# Designing a minibinder against a Palleronia PAS domain protein

The starting design is a helical minibinder of 66 residues that rests its second and fourth helices against the target, with further contacts from the stretch between them. The target is a PAS domain S-box-containing protein from Palleronia, possibly just one domain of it. All structures and binding effects here are computed, not measured in a laboratory.

Target sequence: MTDTSTAGHGDHALPASVIEILSRSEVPIVFADAGLDDAPLIYANDAFCRLSGYDRDEVVGRNCRFLQPPQGAGPVRERIRAFMANDAKTQDRFLISNVRKSGERFLNLLYMSKLRRPGKPTLFLGSQFDITKFTARGADAFDDALASDIQQINALTSQSGWPMLSSTATLASSFETIIQAKLND

Starting design: SEAAIRERIEELAERAIEEHGLDPSPETRRKLRRRLRLAYELGQDPDDIAADPDLIALIARIVAES

This is the structural model for those sequences.
């Protein structure tokens, strides 16, 4: 019964309260199981399926690399592998060129976190955001007219001048915190 | 160093203009620099960015369409 190749892995391994939260979220979220060979996805919510263009039964059981273009993701793939292997690092973020099922390319901002489960292997949480159409809020105009002030503002806000990045970081951090708390129950 | 990172990002932007046939305007250069700098701030050093032609091609397309 646990061998439904397309959808059921995460449902059996995760508390119902976690599944309920994720199923209602508009943030694309996946889990991968570090204890299984090649860290396959064991869960993907509806928002991820909309982002990627794949049905849940097409993605569960596969490593996330299926979103990469045919020529691969370049050096970022090695950075992801190094993060997964480094027990001392519990979170990181990556900018990846990905391809939807339709063939459309997009910039995927991936936040990865390592979650603990009592008596079980590490669970990787992936929160993804399509930032292809994010805009720098007037930053080019600031560079021309207010270059010194722009440097000062960036230093004060710790943003890169991309107004949506703090929102994505906050959302990813909130899900990490909430899910870890539910896993500790 | 920060100056070295800016210089390498400038080099990557110029290569992207040449390789992808972008308009060599100051506006195109600024848009490229900002997106390449974003990749650096998200953890990819400039040599790794240079070795990721799919990322550069996608950034070039985004800039051309903006």

On binder helix 2, R35, L38 and L42 meet a target surface that includes L95, L109, W162 and L165. Helix 3 lies against target P75, while helix 4 brings D54, L58 and I62 to the region around target R105 and L107. Each step alters the current lead, the best design so far, which at first is the starting design.

## Step 1: L58Y

Binder L58, on helix 4, nestles against target S97, R105, F106 and L107. What does tyrosine do here?

Prediction: The change is expected to hurt badly and is dropped. No reliable binding arrangement emerges, perhaps because the phenol ring is too bulky for the space.

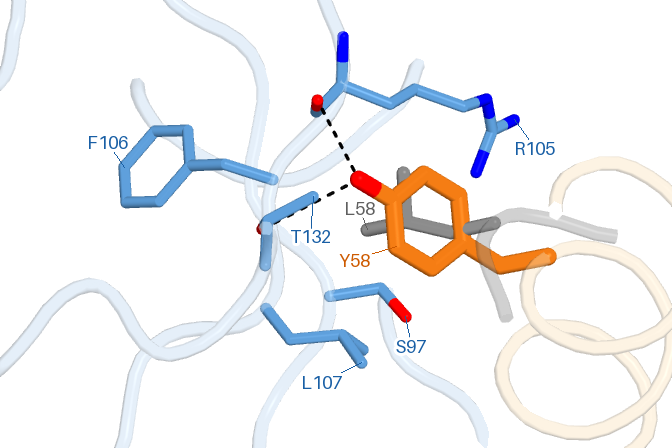
L58Y beside target S97, R105, F106 and L107, with the old side chain gray, the new one orange and target residues blue. Only one of the repeated predictions is pictured each time, with dashes for its possible hydrogen bonds; some don't hold up in repeat predictions, and the text doesn't count them.

## Step 2: L38I/L58F

Binder L38, on helix 2, touches target W162 and L165, while L58 lies along the target's R105 strand. Can isoleucine and phenylalanine stand in for them?

Prediction: The variant is expected to be a much weaker binder and is discarded. Its position on the target is uncertain. Both changes remain hydrophobic, which suggests a problem of shape, though neither is tested alone.

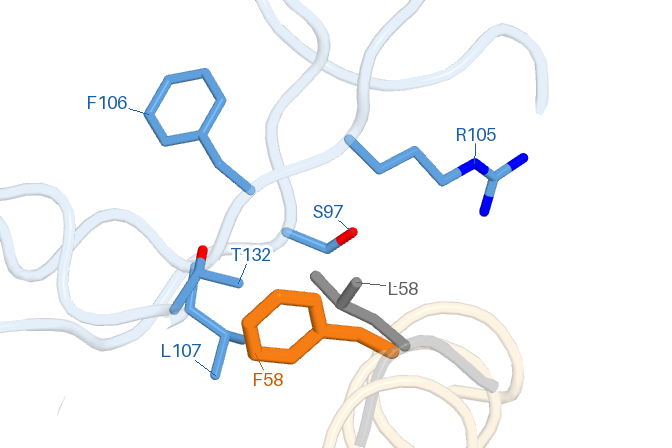
L58F overlaid on the lead's pose, near target S97, R105, F106 and L107.

## Step 3: A39R/L42I

On binder helix 2, A39 grazes target L95, and L42 sits against target R93, L95 and L109. How do arginine and isoleucine fare?

Prediction: The pair is predicted to destabilize the complex severely and is not kept. No clear fit is found. Arginine may be crowded or repelled near target R93, or isoleucine's branching may spoil the packing.

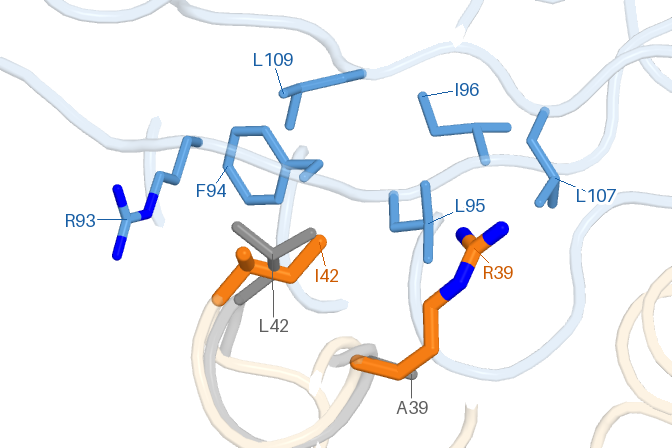
A39R/L42I overlaid on the lead's pose, near target R93, L95 and L109.

## Step 4: L42Q

What if only binder L42 changes, presenting glutamine to target R93, L95 and L109?

Prediction: This is expected to reduce affinity sharply, so leucine stays. The binder cannot be placed with confidence, plausibly because a polar amide is costly to bury against two target leucines.

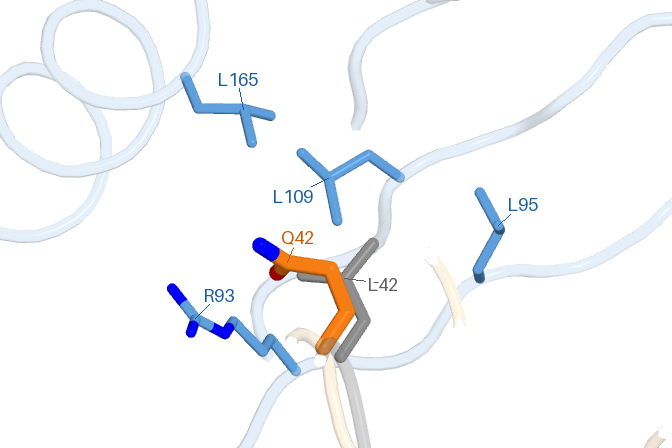
L42Q overlaid on the lead's pose, near target R93, L95 and L109.

## Step 5: E41M

Binder E41, on helix 2, leans on target S160. What follows from trading its charge for methionine?

Prediction: The swap is expected to hurt greatly and is rejected. No dependable complex is modelled, and the original contact does not explain so large an effect.

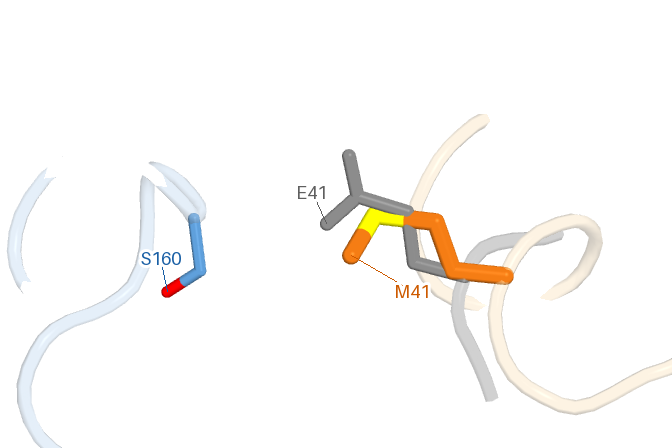
E41M beside target S160.

## Step 6: D52W

Binder D52, in the loop before helix 4, touches target P75. How does tryptophan do?

Prediction: The variant is expected to be a far weaker binder and is set aside. Its binding mode is unresolved. Aromatic rings can stack on proline, but this loop may lack room or depend on aspartate for its shape.

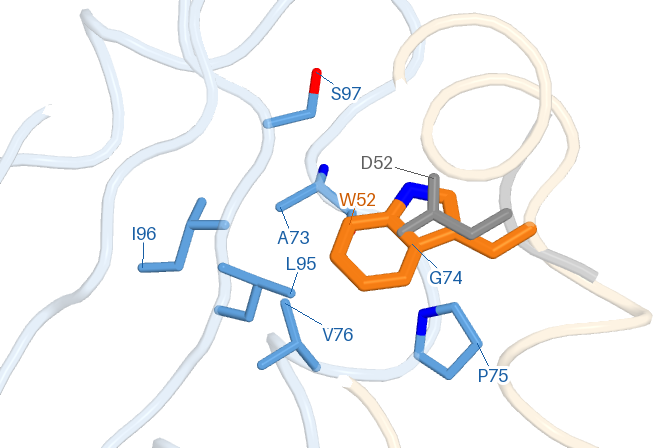
D52W among target G74, P75, V76 and L95.

## Step 7: R61F

Binder R61, on helix 4, only brushes target R105. What is the effect of phenylalanine?

Prediction: It is predicted to destabilize the complex strongly and is dropped. There is no trustworthy pose to inspect, but a large nonpolar ring may suit this polar spot poorly.

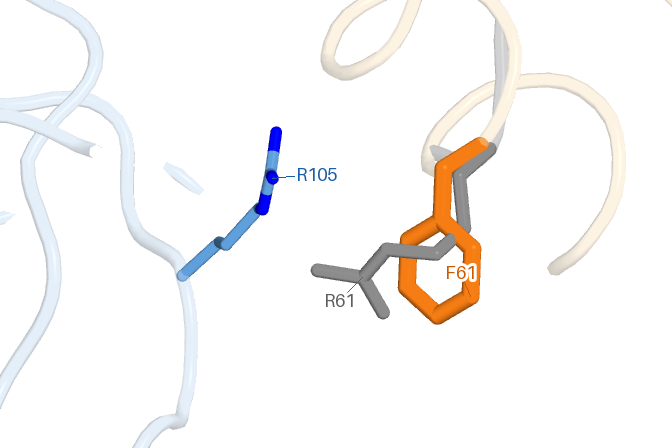
R61F overlaid on the lead's pose, near target R105.

## Step 8: L55R/R61E

On binder helix 4, L55 makes glancing contact with target L95, S97 and L107, as R61 does with target R105. What happens with arginine at 55 and glutamate at 61?

Prediction: Together they are expected to reduce affinity greatly, and neither is kept. No convincing arrangement appears. Glutamate could in principle pair with target R105, but a charge at 55, near the target's leucines, may outweigh that.

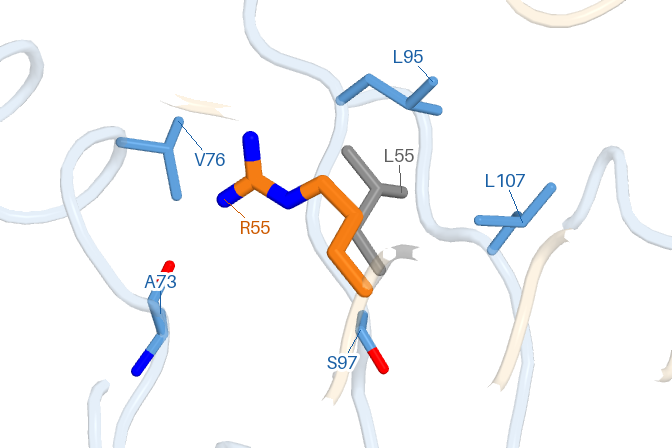
L55R overlaid on the lead's pose, near target L95, S97 and L107.

## Step 9: L55Q

Can neutral glutamine replace binder L55, given its light contact with target L95, S97 and L107?

Prediction: The change is expected to hurt severely, leaving the starting design as the current lead. The binder has no well-defined placement. Leucine may support the binder's own fold or keep water from the interface.

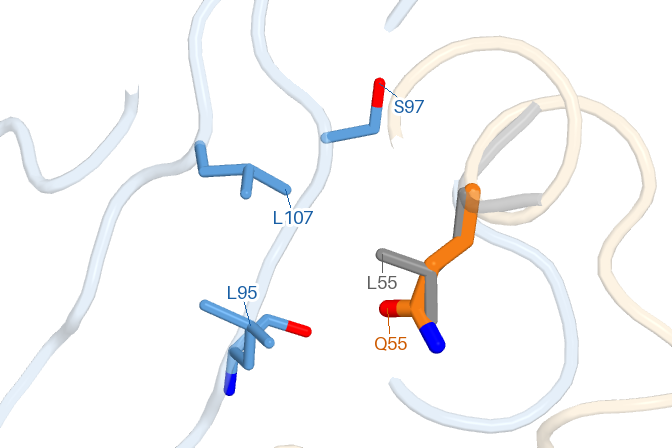
L55Q overlaid on the lead's pose, near target L95, S97 and L107.

## Step 10: D54E/A57S

On binder helix 4, D54 touches target P69, hydrogen-bonds to target Q71 and forms a salt bridge with target R105, while A57 has no lasting contact. What do glutamate and serine bring?

Prediction: The pair is expected to enhance affinity, and this variant becomes the current lead. E54 retains the P69 contact and the salt bridge, though not the Q71 bond in this model, and S57 hydrogen-bonds to target R105. That added bond may be the reason, but the two changes cannot be separated.

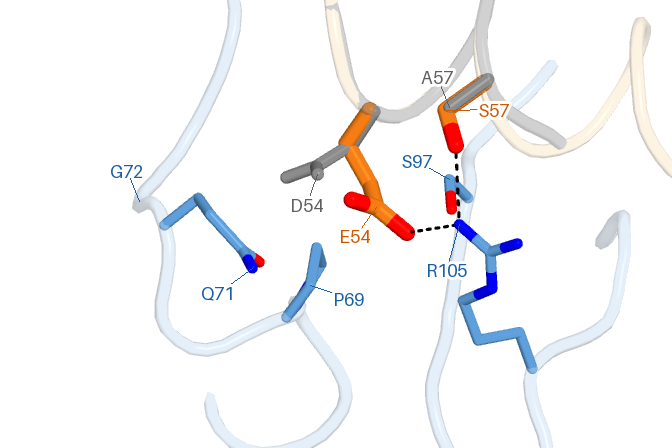
D54E/A57S with target P69, Q71 and R105.

## Step 11: R61Q

Binder R61 now hydrogen-bonds to the backbone of target R105, bringing two positive charges close together. How does glutamine compare?

Prediction: It is predicted to stabilize the complex and is carried forward. Q61 also hydrogen-bonds to target R105, so it probably preserves a polar link while removing repulsion. Phenylalanine removes the charge too, but its side chain offers no such bond.

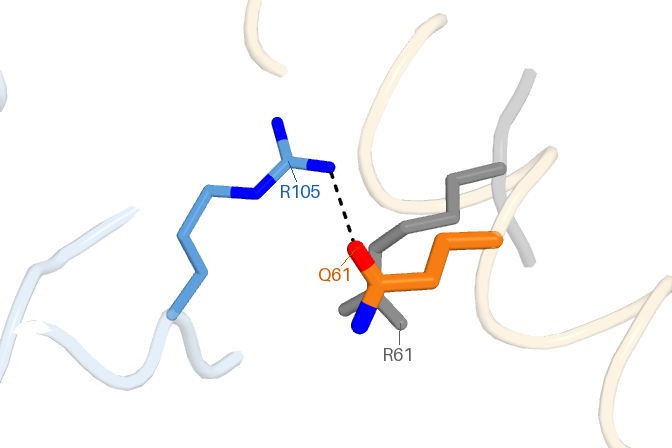
R61Q beside target R105.

## Step 12: S57W/L58I

Binder S57 hydrogen-bonds to target R105, and L58 fits against target S97 and R105 through L107. What comes of tryptophan and isoleucine?

Prediction: The variant is expected to be a much weaker binder and is discarded. No reliable pose results. The lost hydroxyl, the added bulk or the altered branching at 58 could each be responsible.

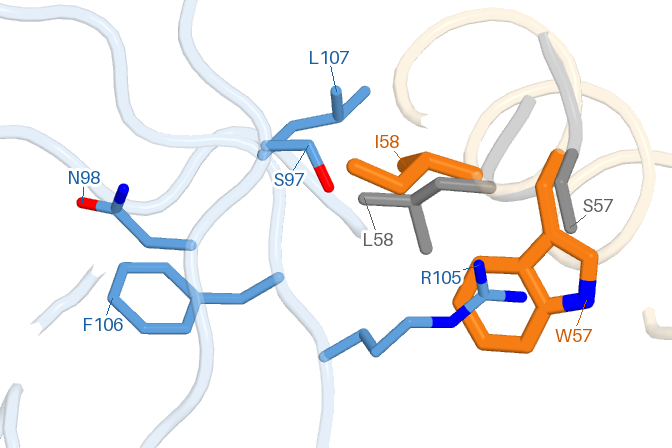
S57W/L58I overlaid on the lead's pose, near target S97, R105 and L107.

## Step 13: E41M/A51K

Binder E41 now hydrogen-bonds through its backbone to target R93, and A51, on helix 3, touches target P75. What do methionine and lysine do?

Prediction: Affinity is expected to stay about the same, and the current lead stands. M41 skims target R93, S160 and L165, while K51 keeps the P75 contact. The contrast with step 5 could reflect either the changes adopted since or compensation by lysine.

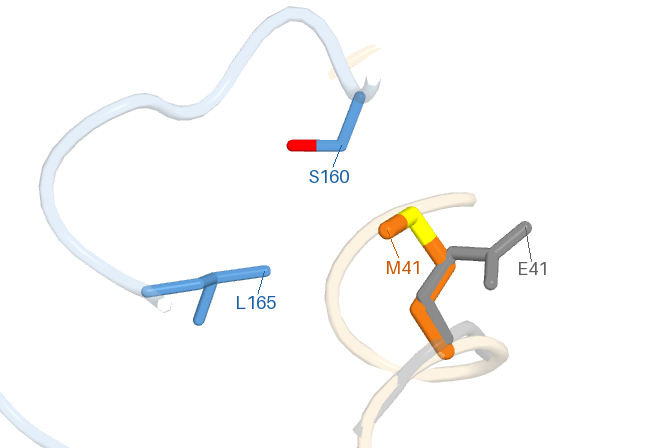
E41M beside target S160 and L165.

## Step 14: E54L

In the current lead, binder E54 touches target P69, hydrogen-bonds to target Q71 and pairs with the charge of target R105. Can leucine take its place?

Prediction: Leucine is expected to reduce affinity steeply and is rejected. The complex is poorly defined, likely because a hydrocarbon side chain supplies neither the hydrogen bond nor the salt bridge.

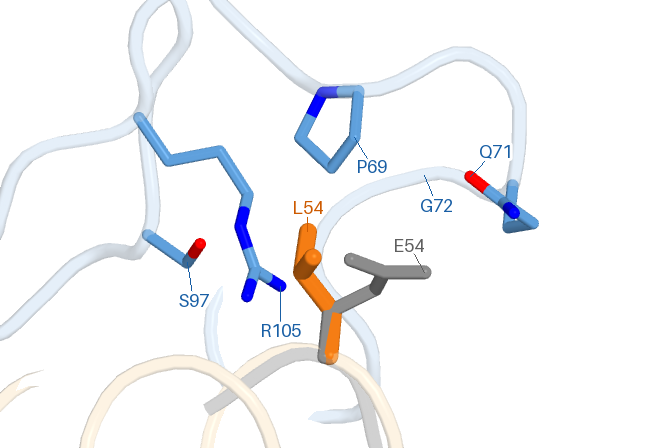
E54L overlaid on the lead's pose, near target P69, Q71 and R105.

## Step 15: I62S

Binder I62, on helix 4, rests on target L107 and T132. What does serine do there?

Prediction: It is predicted to destabilize the complex greatly, so isoleucine stays. S62 loses target L107 and scarcely reaches T132. Elsewhere, binder L38 gains contact with target L165, while binder R35 loses its packing against target W162. The small polar side chain probably leaves a hydrophobic patch uncovered.

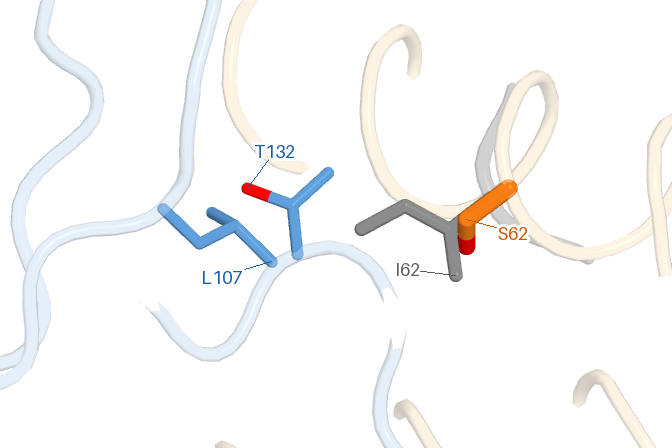
I62S beside target L107 and T132.

## Step 16: L42M/D52T

Binder L42 contacts target R93, L95 and L109, and binder D52 meets target P75. How do methionine and threonine fare?

Prediction: The pair is expected to hurt badly and is dropped. No credible placement is found. Flexible methionine may pack less firmly, or threonine may disturb the loop, and this step cannot tell which.

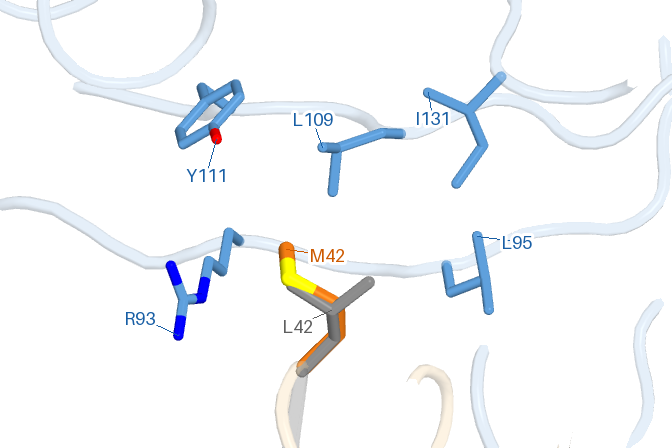
L42M overlaid on the lead's pose, near target R93, L95, L109 and Y111.

## Step 17: R35Y/L42F

On binder helix 2, R35 hydrogen-bonds to the target backbone at I131, T132 and F134 and lies against target W162. L42 still meets target R93, L95 and L109. What happens when both become aromatic?

Prediction: The variant is expected to be a stronger binder and becomes the current lead. Y35 gives up the backbone bonds and sits against target L107 and W162. F42 keeps leucine's partners, adds target F94 and Y111, and bonds through its backbone to target R79. Binder L38 also gains target L95 and L109, and binder E54 hydrogen-bonds to target S97. The rings seem to cover this largely hydrophobic surface more fully, though neither can be credited alone.

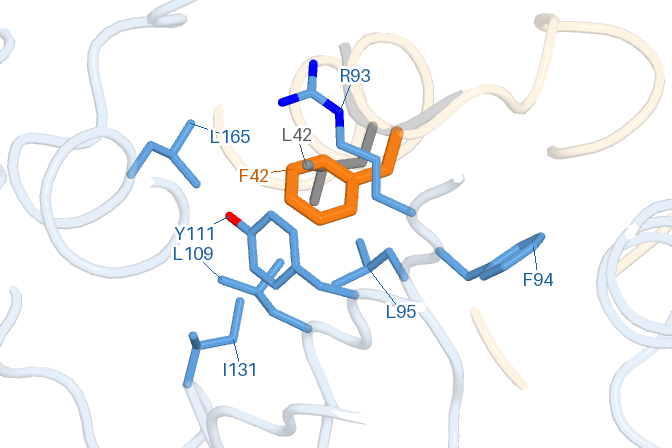
L42F among target R93, F94, L95, L109 and Y111.

## Step 18: L38S/L58E

Binder L38 now touches target L95, L109, W162 and L165, while L58 remains against target S97 and R105 through L107. What do serine and glutamate do?

Prediction: They are expected to reduce affinity drastically and are not kept. The binder cannot be reliably positioned. Losing hydrophobic packing on both helices probably outweighs any attraction between glutamate and target R105.

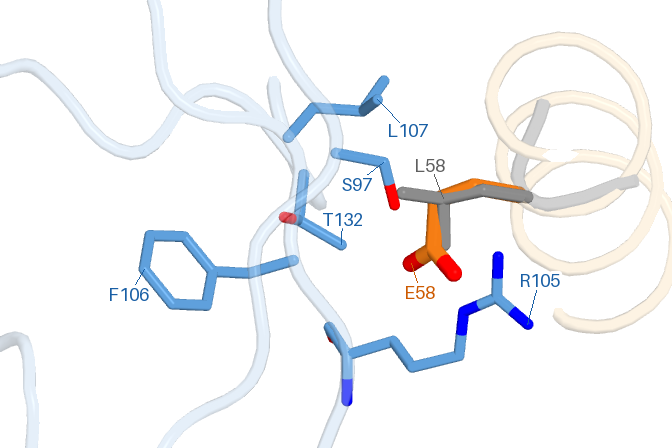
L58E beside target S97, R105, F106 and L107.

## The final design: R35Y/L42F/D54E/A57S/R61Q

The best design overall comes from step 17. Its interface is modelled with confidence, and it is expected to be a much stronger binder than the starting design.

Final sequence: SEAAIRERIEELAERAIEEHGLDPSPETRRKLRRYLRLAYEFGQDPDDIAADPELISLIAQIVAES

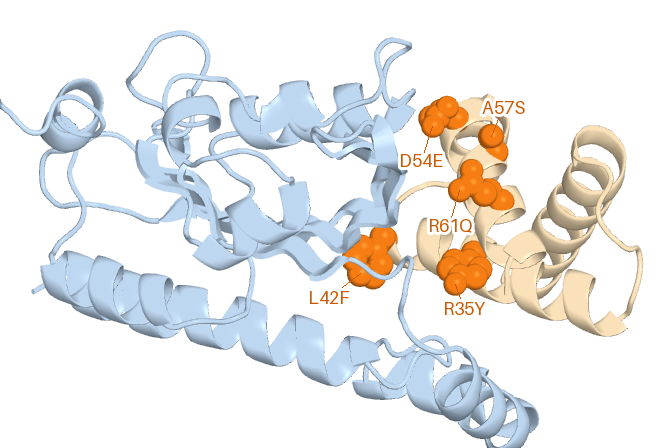
The whole final complex, with the target pale blue, the binder pale orange and side chains that differ from the start as orange spheres.

## What this target wants from a binder

The predictions favor well-fitted hydrophobic side chains over target L95, L107, L109 and W162. On binder helix 2, that means the aromatic pair Y35 and F42 around L38. On helix 4, it means leucine at 58 and isoleucine at 62, with L55 retained despite its slight contact.

Around target R105, they favor polar partners: an acid at binder position 54 and neutral hydrogen-bonding side chains, serine and glutamine, at 57 and 61. Binder D48, A51 and D52 complete the interface against target P75.

They argue against polar replacements at binder positions 42, 55 and 62, bulky rings at 52, 58 and 61, and a nonpolar residue at 54. Methionine at 41 brings no predicted gain and can be costly. Hydrophobic character alone appears insufficient, since several variants that exchange one nonpolar shape for another are expected to bind far more weakly.